Fitting a nanobody to a strand and helix of NagD

An exposed protein strand offers backbone groups that need hydrogen-bond partners, while a helix offers side chains that need a matching shape. This site on the ribonucleotide monophosphatase NagD from Spirochaetota has both, and one nanobody surface must suit them together. Every structure and outcome here is a prediction, and none rests on a binding measurement.

Target sequence: MKATKETLDHIRKKKAYFVNKPNPLMMRHALRTLGTTYEETIIVGDRMDTDIIAGIESQIETILVLTGVTDEKDMPKFAYAPTFVLESVSEIPQ

Starting nanobody: EVQLVESGGGVVQPGGSLRLSCAASGSTSGVIFTAWYRQAPGKQRELVALIDSYGGSASADSVKGRFTISRVNAKDTVYLQMNSLRPEDTALYYCYMRQEISGREYEYWGQGTLVTVSS

Computed backbone of the complex, before any changes:
């Protein structure tokens, strides 16, 4: 399923940063620094319990990418949601 | 009081590789994260990659899959491995560190190391 043109146009205006193995408390300070420097920042990750929560705790928009083993059906188990969901990192506009 | 010294910059052809090093000295407890920023002439300084004190990292989309930030646990040294370099990666690369001690945050910048990618 492809992202809408409106979603892709919104993301195109943002500087995307890919997170790996974030500790939400420590990464919060780093992401907050990004937010004050680049108001147009969006965080990309593939895990709800680490990547997405780190962005949400920092009040930055988030993209969850669905890799080959990512299961959309588990998303409702979380009390929070990413700003956008994309099928893969290749859909993120340059 | 932290001092950051970058090294590893130089001139390289497109498709080449470089490894930048950032050595920290002084009072390095309480580090929140260490990062690499870059600034090309006439452009805003931009974050390239960062690594937090627990090994979590973030990197810009423009370098995803090409640059890797890492840290040597026994040393206060952070590396940026840069592969598949492109002319648009040409910039002055700065090491940055943010530190928290007793509820106060401090930031430190290195002097920069120049990377030039040209044919």
């Amino acid at each position: 399923m492809k992202a809408t043109k409106e979603t892709l146009d919104h993301i195109r205006k943002k500087k995307a940063y890919f997170v790996n193995k974030p500790n939400p408390l420590m990464m919060r300070h780093a992401l907050r620094t990004l937010g004050t420097t680049y108001e147009e920042t969006i965080i990309v990750g593939d895990r709800m319990d680490t990547d997405i929560i780190a962005g949400i705790e920092s009040q930055i928009e988030t993209i969850l990418v669905l890799t080959g083993v990512t299961d959309e059906k588990d998303m409702p188990k979380f009390a929070y949601a990413p700003t956008f969901v994309l099928e893969s990192v290749s859909e993120i506009p340059q | 009081e932290v001092q950051l010294v970058e090294s590893g910059g130089g001139v390289v052809q497109p498709g080449g590789s470089l490894r930048l090093s950032c050595a920290a000295s002084g009072s390095t407890s309480g580090v929140i994260f260490t990062a690499w920023y870059r600034q090309a002439p006439g452009k805003q300084r931009e974050l390239v990659a960062l690594i937090d004190s627990y090994g979590g990292s973030a990197s810009a989309d423009s370098v995803k899959g090409r640059f890797t930030i890492s840290r040597v646990n026994a040393k206060d040294t952070v590396y940026l491995q840069m592969n598949s370099l492109r002319p648009e990666d040409t910039a002055l690369y700065y090491c940055y560190m943010r530190q928290e001690i007793s509820g106060r945050e401090y930031e430190y910048w290195g002097q920069g190391t120049l990377v030039t990618v040209s044919s």

Numbering runs sequentially along each chain, with no antibody scheme. In the starting model, the nanobody's CDR2 and adjoining framework pair with the backbone of the target strand from Ala16 to Asn20, while CDR1 and CDR2 side chains meet the target helix around Met26 to Thr33. Each design makes replacements in the nanobody and is compared with the parent, the best design so far.

Design 1. D52N+G56L changes CDR2, where Asp52 rests against target Met26 and Gly56 grazes the target loop from Asn20 to Pro22. The modelled interface deteriorates sharply, leaving no reliable pose. Leucine may crowd a space that glycine fits, though removing the aspartate's charge could also be responsible.

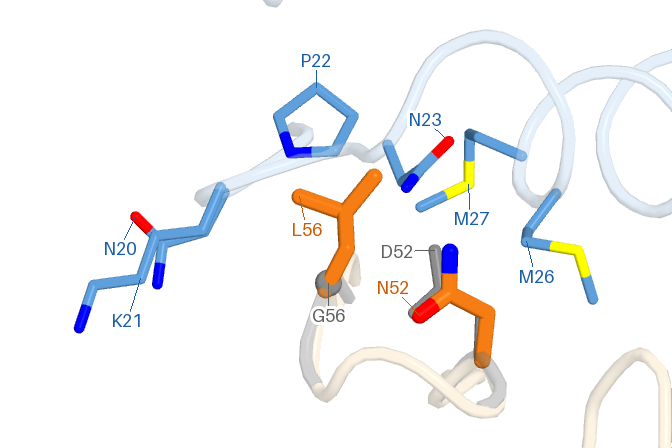
D52N+G56L is laid onto the parent's pose near target Asn20, Pro22 and Met26, with old side chains gray, new ones orange and target residues blue. Dashes in these pictures mark polar contacts in a single prediction; the description keeps to bonds found in a majority of the models.

Design 2. F33L removes a CDR1 aromatic ring that lies against target Ala30 and Thr33. The result is a predicted loss, and the complex cannot be placed with confidence. In this parent, the smaller leucine may leave the helix face poorly covered.

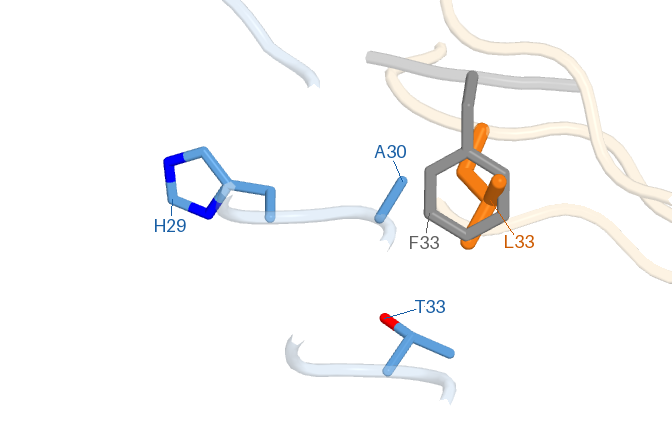
F33L is shown beside target His29, Ala30 and Thr33.

Design 3. In S57N+E105D, the original Ser57 makes a backbone hydrogen bond with target Asn20, and Glu105 in CDR3 brushes target His29. The design scores above the start and becomes the parent. Asn57 keeps the backbone bond and Asp105 remains peripheral, so the contacts neither explain the gain nor assign it to one replacement.

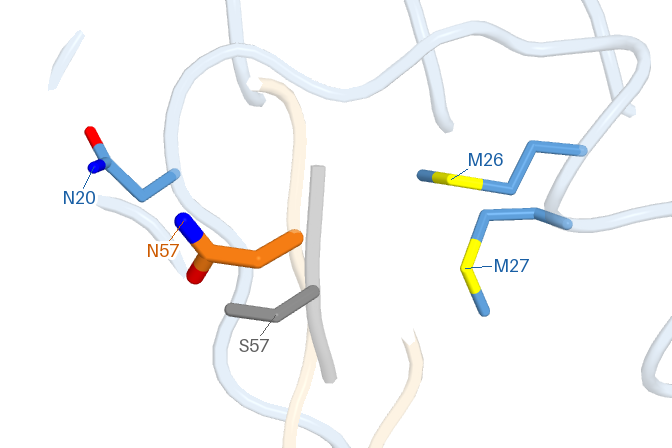
S57N is shown with target Asn20, Met26 and Met27.

Design 4. L50I+D52V replaces two CDR2 residues that both lean on target Met26. A large predicted loss follows, with no dependable pose. Both new side chains branch close to the backbone and may fit awkwardly together, and valine also gives up the polar group at 52.

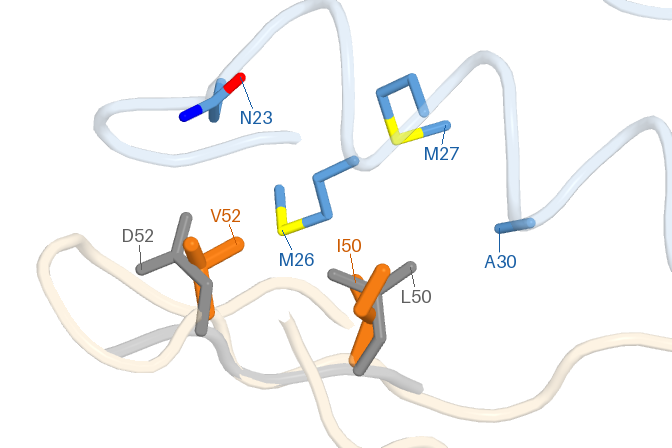
L50I+D52V is overlaid on the parent's pose near target Asn23, Met26 and Ala30.

Design 5. F33L+A58W alters both parts of the site: Phe33 covers target His29 and Ala30, and Ala58 sits against target Val19. This design scores far below the parent and has no trustworthy pose. Tryptophan may be too bulky where the strands meet, although F33L has already caused a loss by itself.

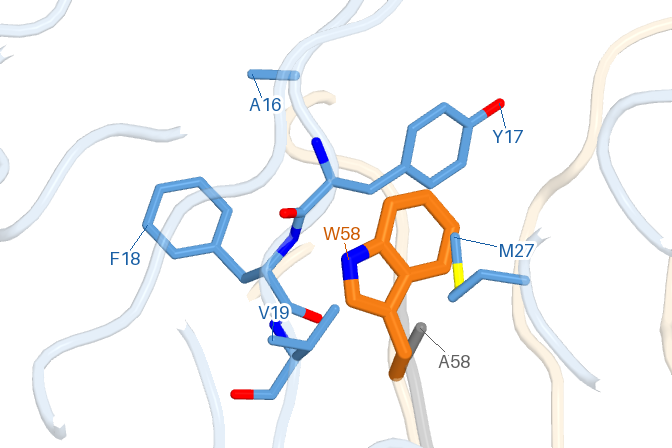
A58W is placed on the parent's pose beside target Tyr17, Phe18 and Val19.

Design 6. L50R+Y96F replaces Leu50, which touches target Met26, and CDR3's Tyr96, which touches target Thr33. The modelled interface deteriorates badly, and no clear binding mode emerges. Burying arginine's charge against a largely nonpolar helix face is a plausible cause, but the missing tyrosine hydroxyl is not tested separately.

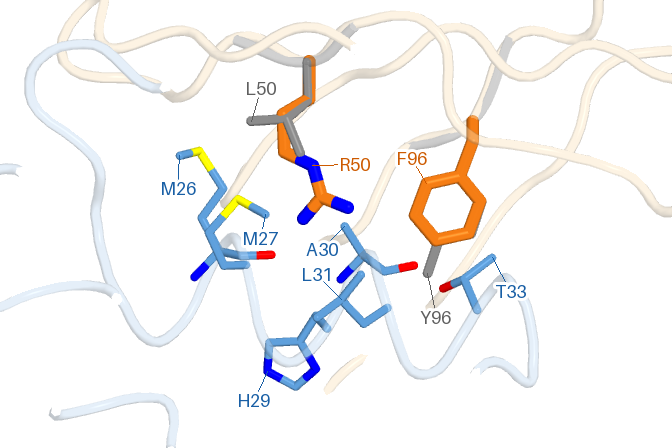
L50R+Y96F is superimposed on the parent's pose near target Met26, Ala30 and Thr33.

Design 7. S59K changes a CDR2 residue whose backbone hydrogen-bonds to that of target Phe18. The modelled interface improves, and Lys59 is carried forward. The backbone bond persists, and the nanobody's Leu47 now reaches target Ala30. Lysine adds no side-chain contact of its own, so its benefit may come indirectly, through a small shift in how the strand sits.

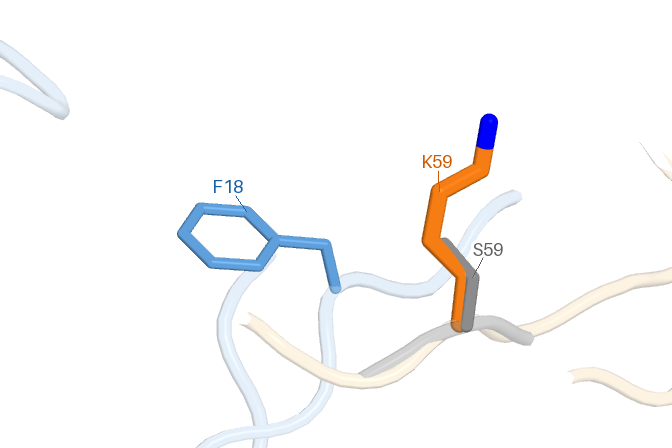
S59K is shown next to target Phe18.

Design 8. F33Y+N57S adds a hydroxyl to the ring lying over target Met26, His29 and Ala30, and restores serine opposite target Asn20. It scores below the parent. Tyr33 keeps the ring's contacts and hydrogen-bonds to the backbone of target Ala30, and Ser57 keeps the strand pairing. However, the nanobody's Tyr37 loses its hydrogen bond to target Thr33, so the new bond may merely come at the expense of another.

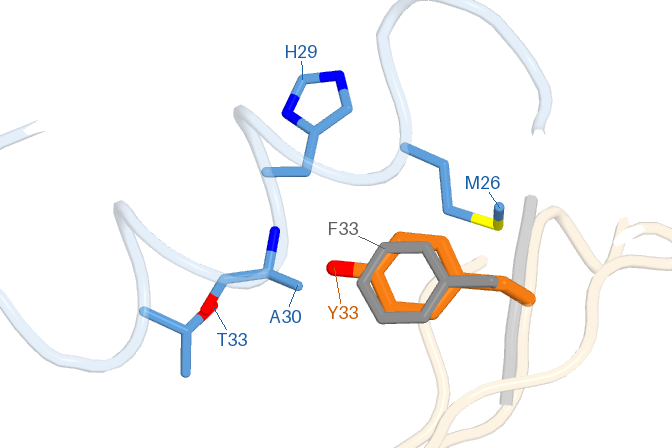
F33Y is shown against target Met26, His29, Ala30 and Thr33.

Design 9. F33L+R98Q replaces Phe33, on that same helix patch, and CDR3's Arg98, which hydrogen-bonds to target His29 but lies near the positive target Arg32. The outcome is a predicted loss. Gln98 removes the like-charge pairing and still bonds to target His29, the only residue Leu33 touches. Meanwhile the nanobody's Tyr37 loses its hold on target Ala30, Thr33 and Leu34, which may outweigh the contacts gained elsewhere.

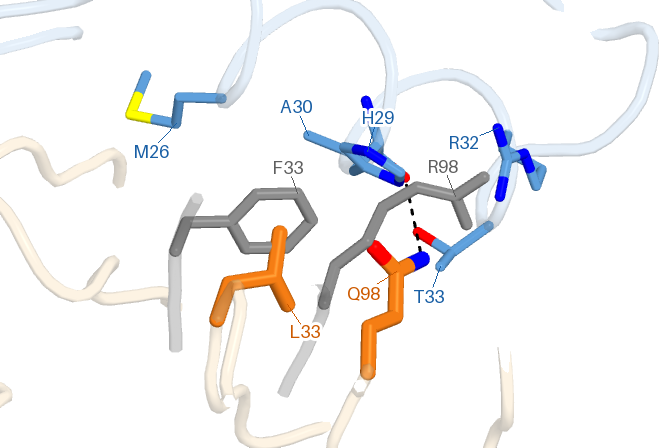
F33L+R98Q is shown around target His29, Ala30 and Arg32.

Design 10. G56L+Y96W enlarges Gly56, which skims the target's Asn20 to Pro22 loop, and Tyr96, which rests on target Thr33. The predicted loss is large, and the pose becomes uncertain. Either larger side chain could hold the surfaces apart, and this second loss involving Leu56 suggests little room beside the loop.

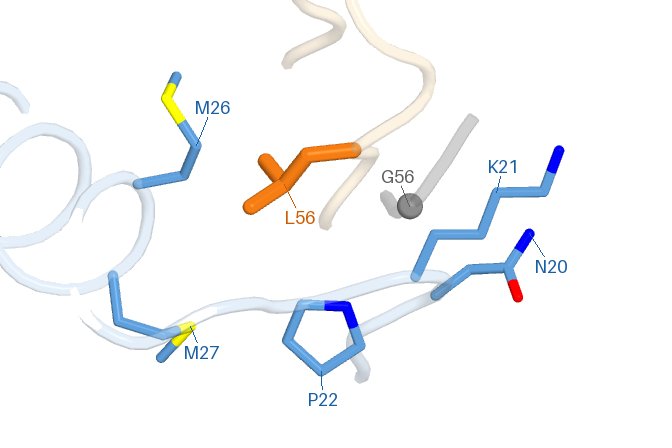
G56L is shown beside target Asn20, Lys21, Pro22 and Met26.

Design 11. D52L+N57Y replaces two polar residues. In this parent, Asp52 hydrogen-bonds to the backbone of target Asn23 and touches target Met26, while Asn57 pairs with target Asn20. The design scores far below the parent, without a credible pose. Leucine's side chain cannot make the aspartate's hydrogen bond, and tyrosine may add crowding.

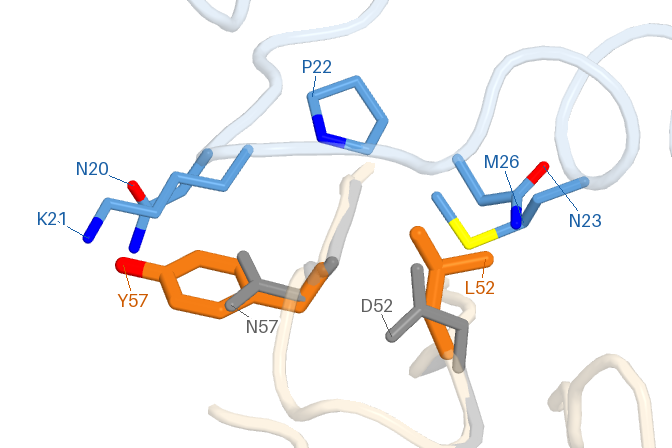
D52L+N57Y is laid onto the parent's pose near target Asn20, Asn23 and Met26.

Design 12. F33L+L50V shrinks two residues that share target Met26, with Phe33 also covering target His29 and Ala30. This brings a predicted gain, and the design becomes the parent. Leu33 touches only target His29, Val50 meets target Met26 and Ala30, and Asp52 now also nestles against target Asn23. The smaller pair may let the helix settle closer. Since every earlier design with F33L lost ground, its effect seems to depend on its surroundings.

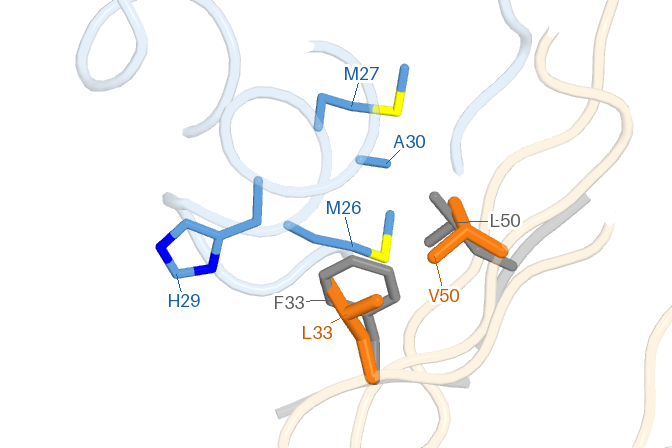
F33L+L50V is shown against target Met26, His29 and Ala30.

Design 13. L33R puts a positive charge where leucine touches target His29. The modelled interface deteriorates severely, and no pose is well supported. With just one replacement, the loss belongs to arginine, which may be hard to bury here and repelled by the target's nearby Arg28.

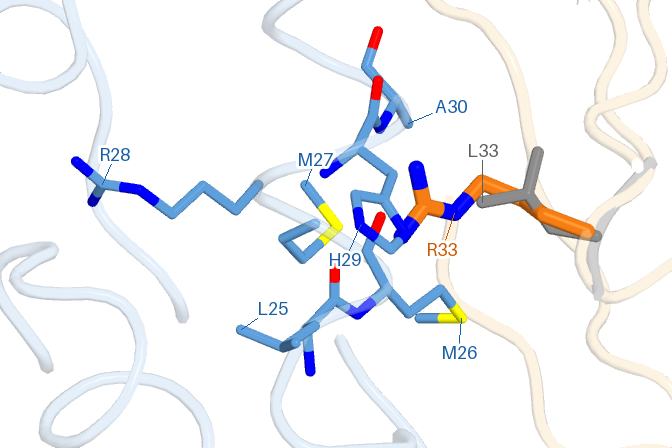
L33R is overlaid on the parent's pose near target Met26, Arg28 and His29.

Design 14. V50F+K59W introduces aromatic rings at Val50, which contacts target Met26 and Ala30, and Lys59, which pairs with target Phe18. It scores below the parent. Phe50 touches target Met26 and Thr33, and Trp59 keeps the backbone bond while spreading over target Phe18, Val19 and Asn20. Yet the nanobody's Asp52 loses its grip on target Asn23, suggesting that the added bulk displaces CDR2.

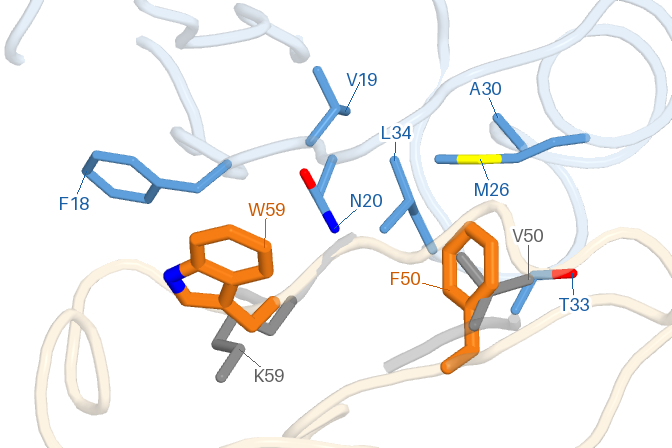
V50F+K59W is shown with target Phe18, Val19, Asn20, Met26 and Thr33.

Design 15. G55D adds an acid at a CDR2 position with no consistent target contact. The modelled interface is essentially unchanged in quality, and the parent stays. Asp55 only grazes target Asn20, while Leu33 trades target His29 for Met26. The new charge probably remains in solvent, where it matters little.

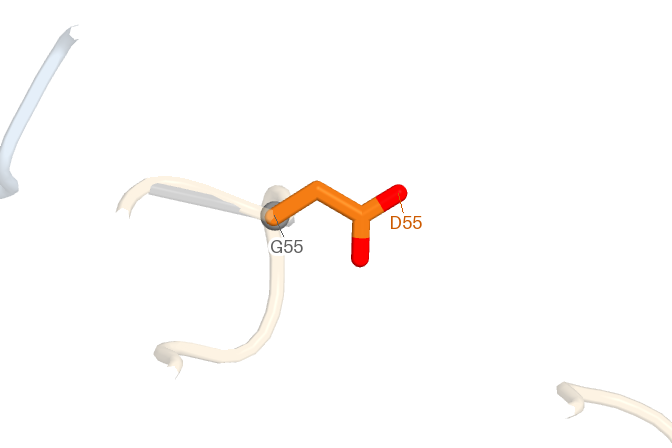
G55D is shown with no target residue close enough to draw.

Design 16. V50L+K59S restores two starting residues, replacing the valine on target Met26 and Ala30 and the lysine opposite target Phe18. The result is a large predicted loss. Both positions keep their contacts, and the nanobody's Asp105 even gains a salt bridge to target Arg32. But framework Tyr37 loses its hydrogen bond to target Ala30, bonding instead to the backbone of target Thr33, and both it and framework Arg45 lose touch with target Leu34. The helix may be seated less well.

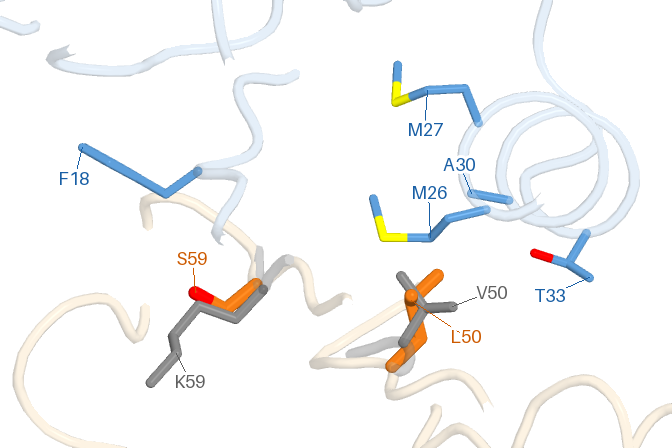
V50L+K59S is shown with target Phe18, Met26 and Ala30.

Design 17. G56S+K59R makes two modest changes, at the glycine skirting the target loop and the lysine paired with target Phe18. The design scores far below the parent. Arg59 retains the backbone bond, and Ser56 touches target Lys21 and Met26 and hydrogen-bonds to the backbone of target Pro22. The nanobody's Asp52, however, lets go of target Asn23. Even serine may disturb this turn, though arginine could share the blame.

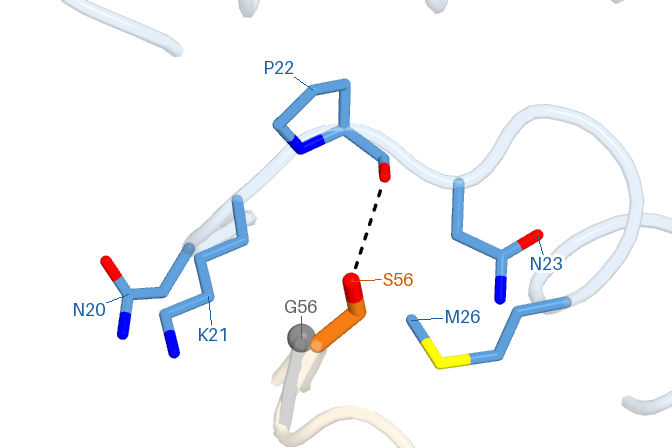
G56S is shown beside target Lys21, Pro22, Asn23 and Met26.

Design 18. D52E+R98W lengthens the acid that meets target Asn23 and Met26 and replaces the arginine lying on target His29. The modelled interface deteriorates steeply, with no convincing pose. Glutamate keeps the charge but may overshoot the backbone hydrogen bond, and tryptophan may crowd the helix.

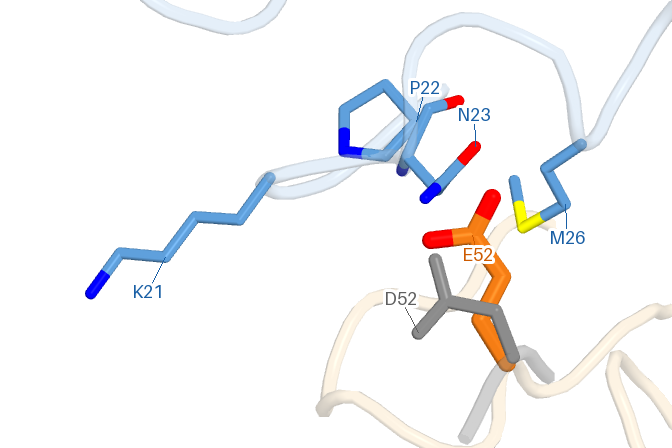
D52E is superimposed on the parent's pose near target Pro22, Asn23 and Met26.

The best overall is design 12, which carries F33L+L50V+S57N+S59K+E105D. It scores far above the start, and its interface is predicted with confidence.

Final nanobody: EVQLVESGGGVVQPGGSLRLSCAASGSTSGVILTAWYRQAPGKQRELVAVIDSYGGNAKADSVKGRFTISRVNAKDTVYLQMNSLRPEDTALYYCYMRQEISGRDYEYWGQGTLVTVSS

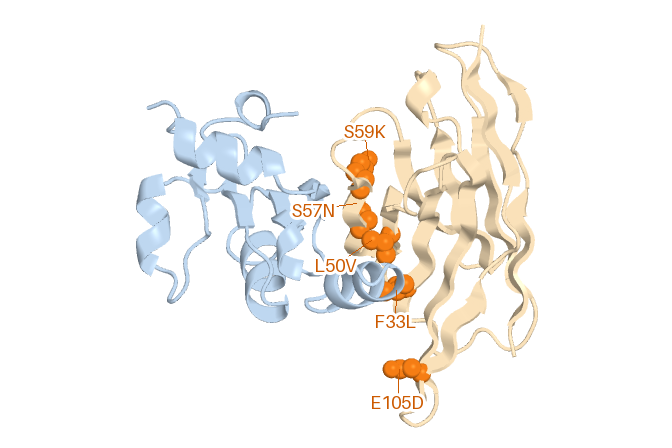
The final complex shows the target in pale blue and the nanobody in pale orange, with side chains that differ from the start as orange spheres.

Along the target strand, the predictions favor backbone pairing by nanobody Asn57, Lys59 and Asp61 with target Asn20, Phe18 and Ala16. Small alanines at 58 and 60 fit against target Val19 and Tyr17, and framework Leu47 and Glu46 add a backbone bond to target Tyr17 and a salt bridge to target Lys15. Lysine is preferred to serine at 59, for reasons the contacts leave unclear.

On the target helix, they favor modest nonpolar side chains, with nanobody Leu33 and Val50 together covering Met26, His29 and Ala30. Nanobody Tyr37 supplies hydrogen bonds and packing, supported by Tyr96 and Trp109 on target Thr33 and Arg98 on target His29. At the target loop, they favor a short acid at nanobody position 52 and glycine at 56, although these were only ever replaced alongside another residue.

The predictions argue against arginine at nanobody position 33 and, less directly, against charge at 50 and bulk at 50, 56 or 58. New contacts are not enough in themselves, as several designs that add them score below their parents while loosening the hold of nanobody Asp52 or Tyr37.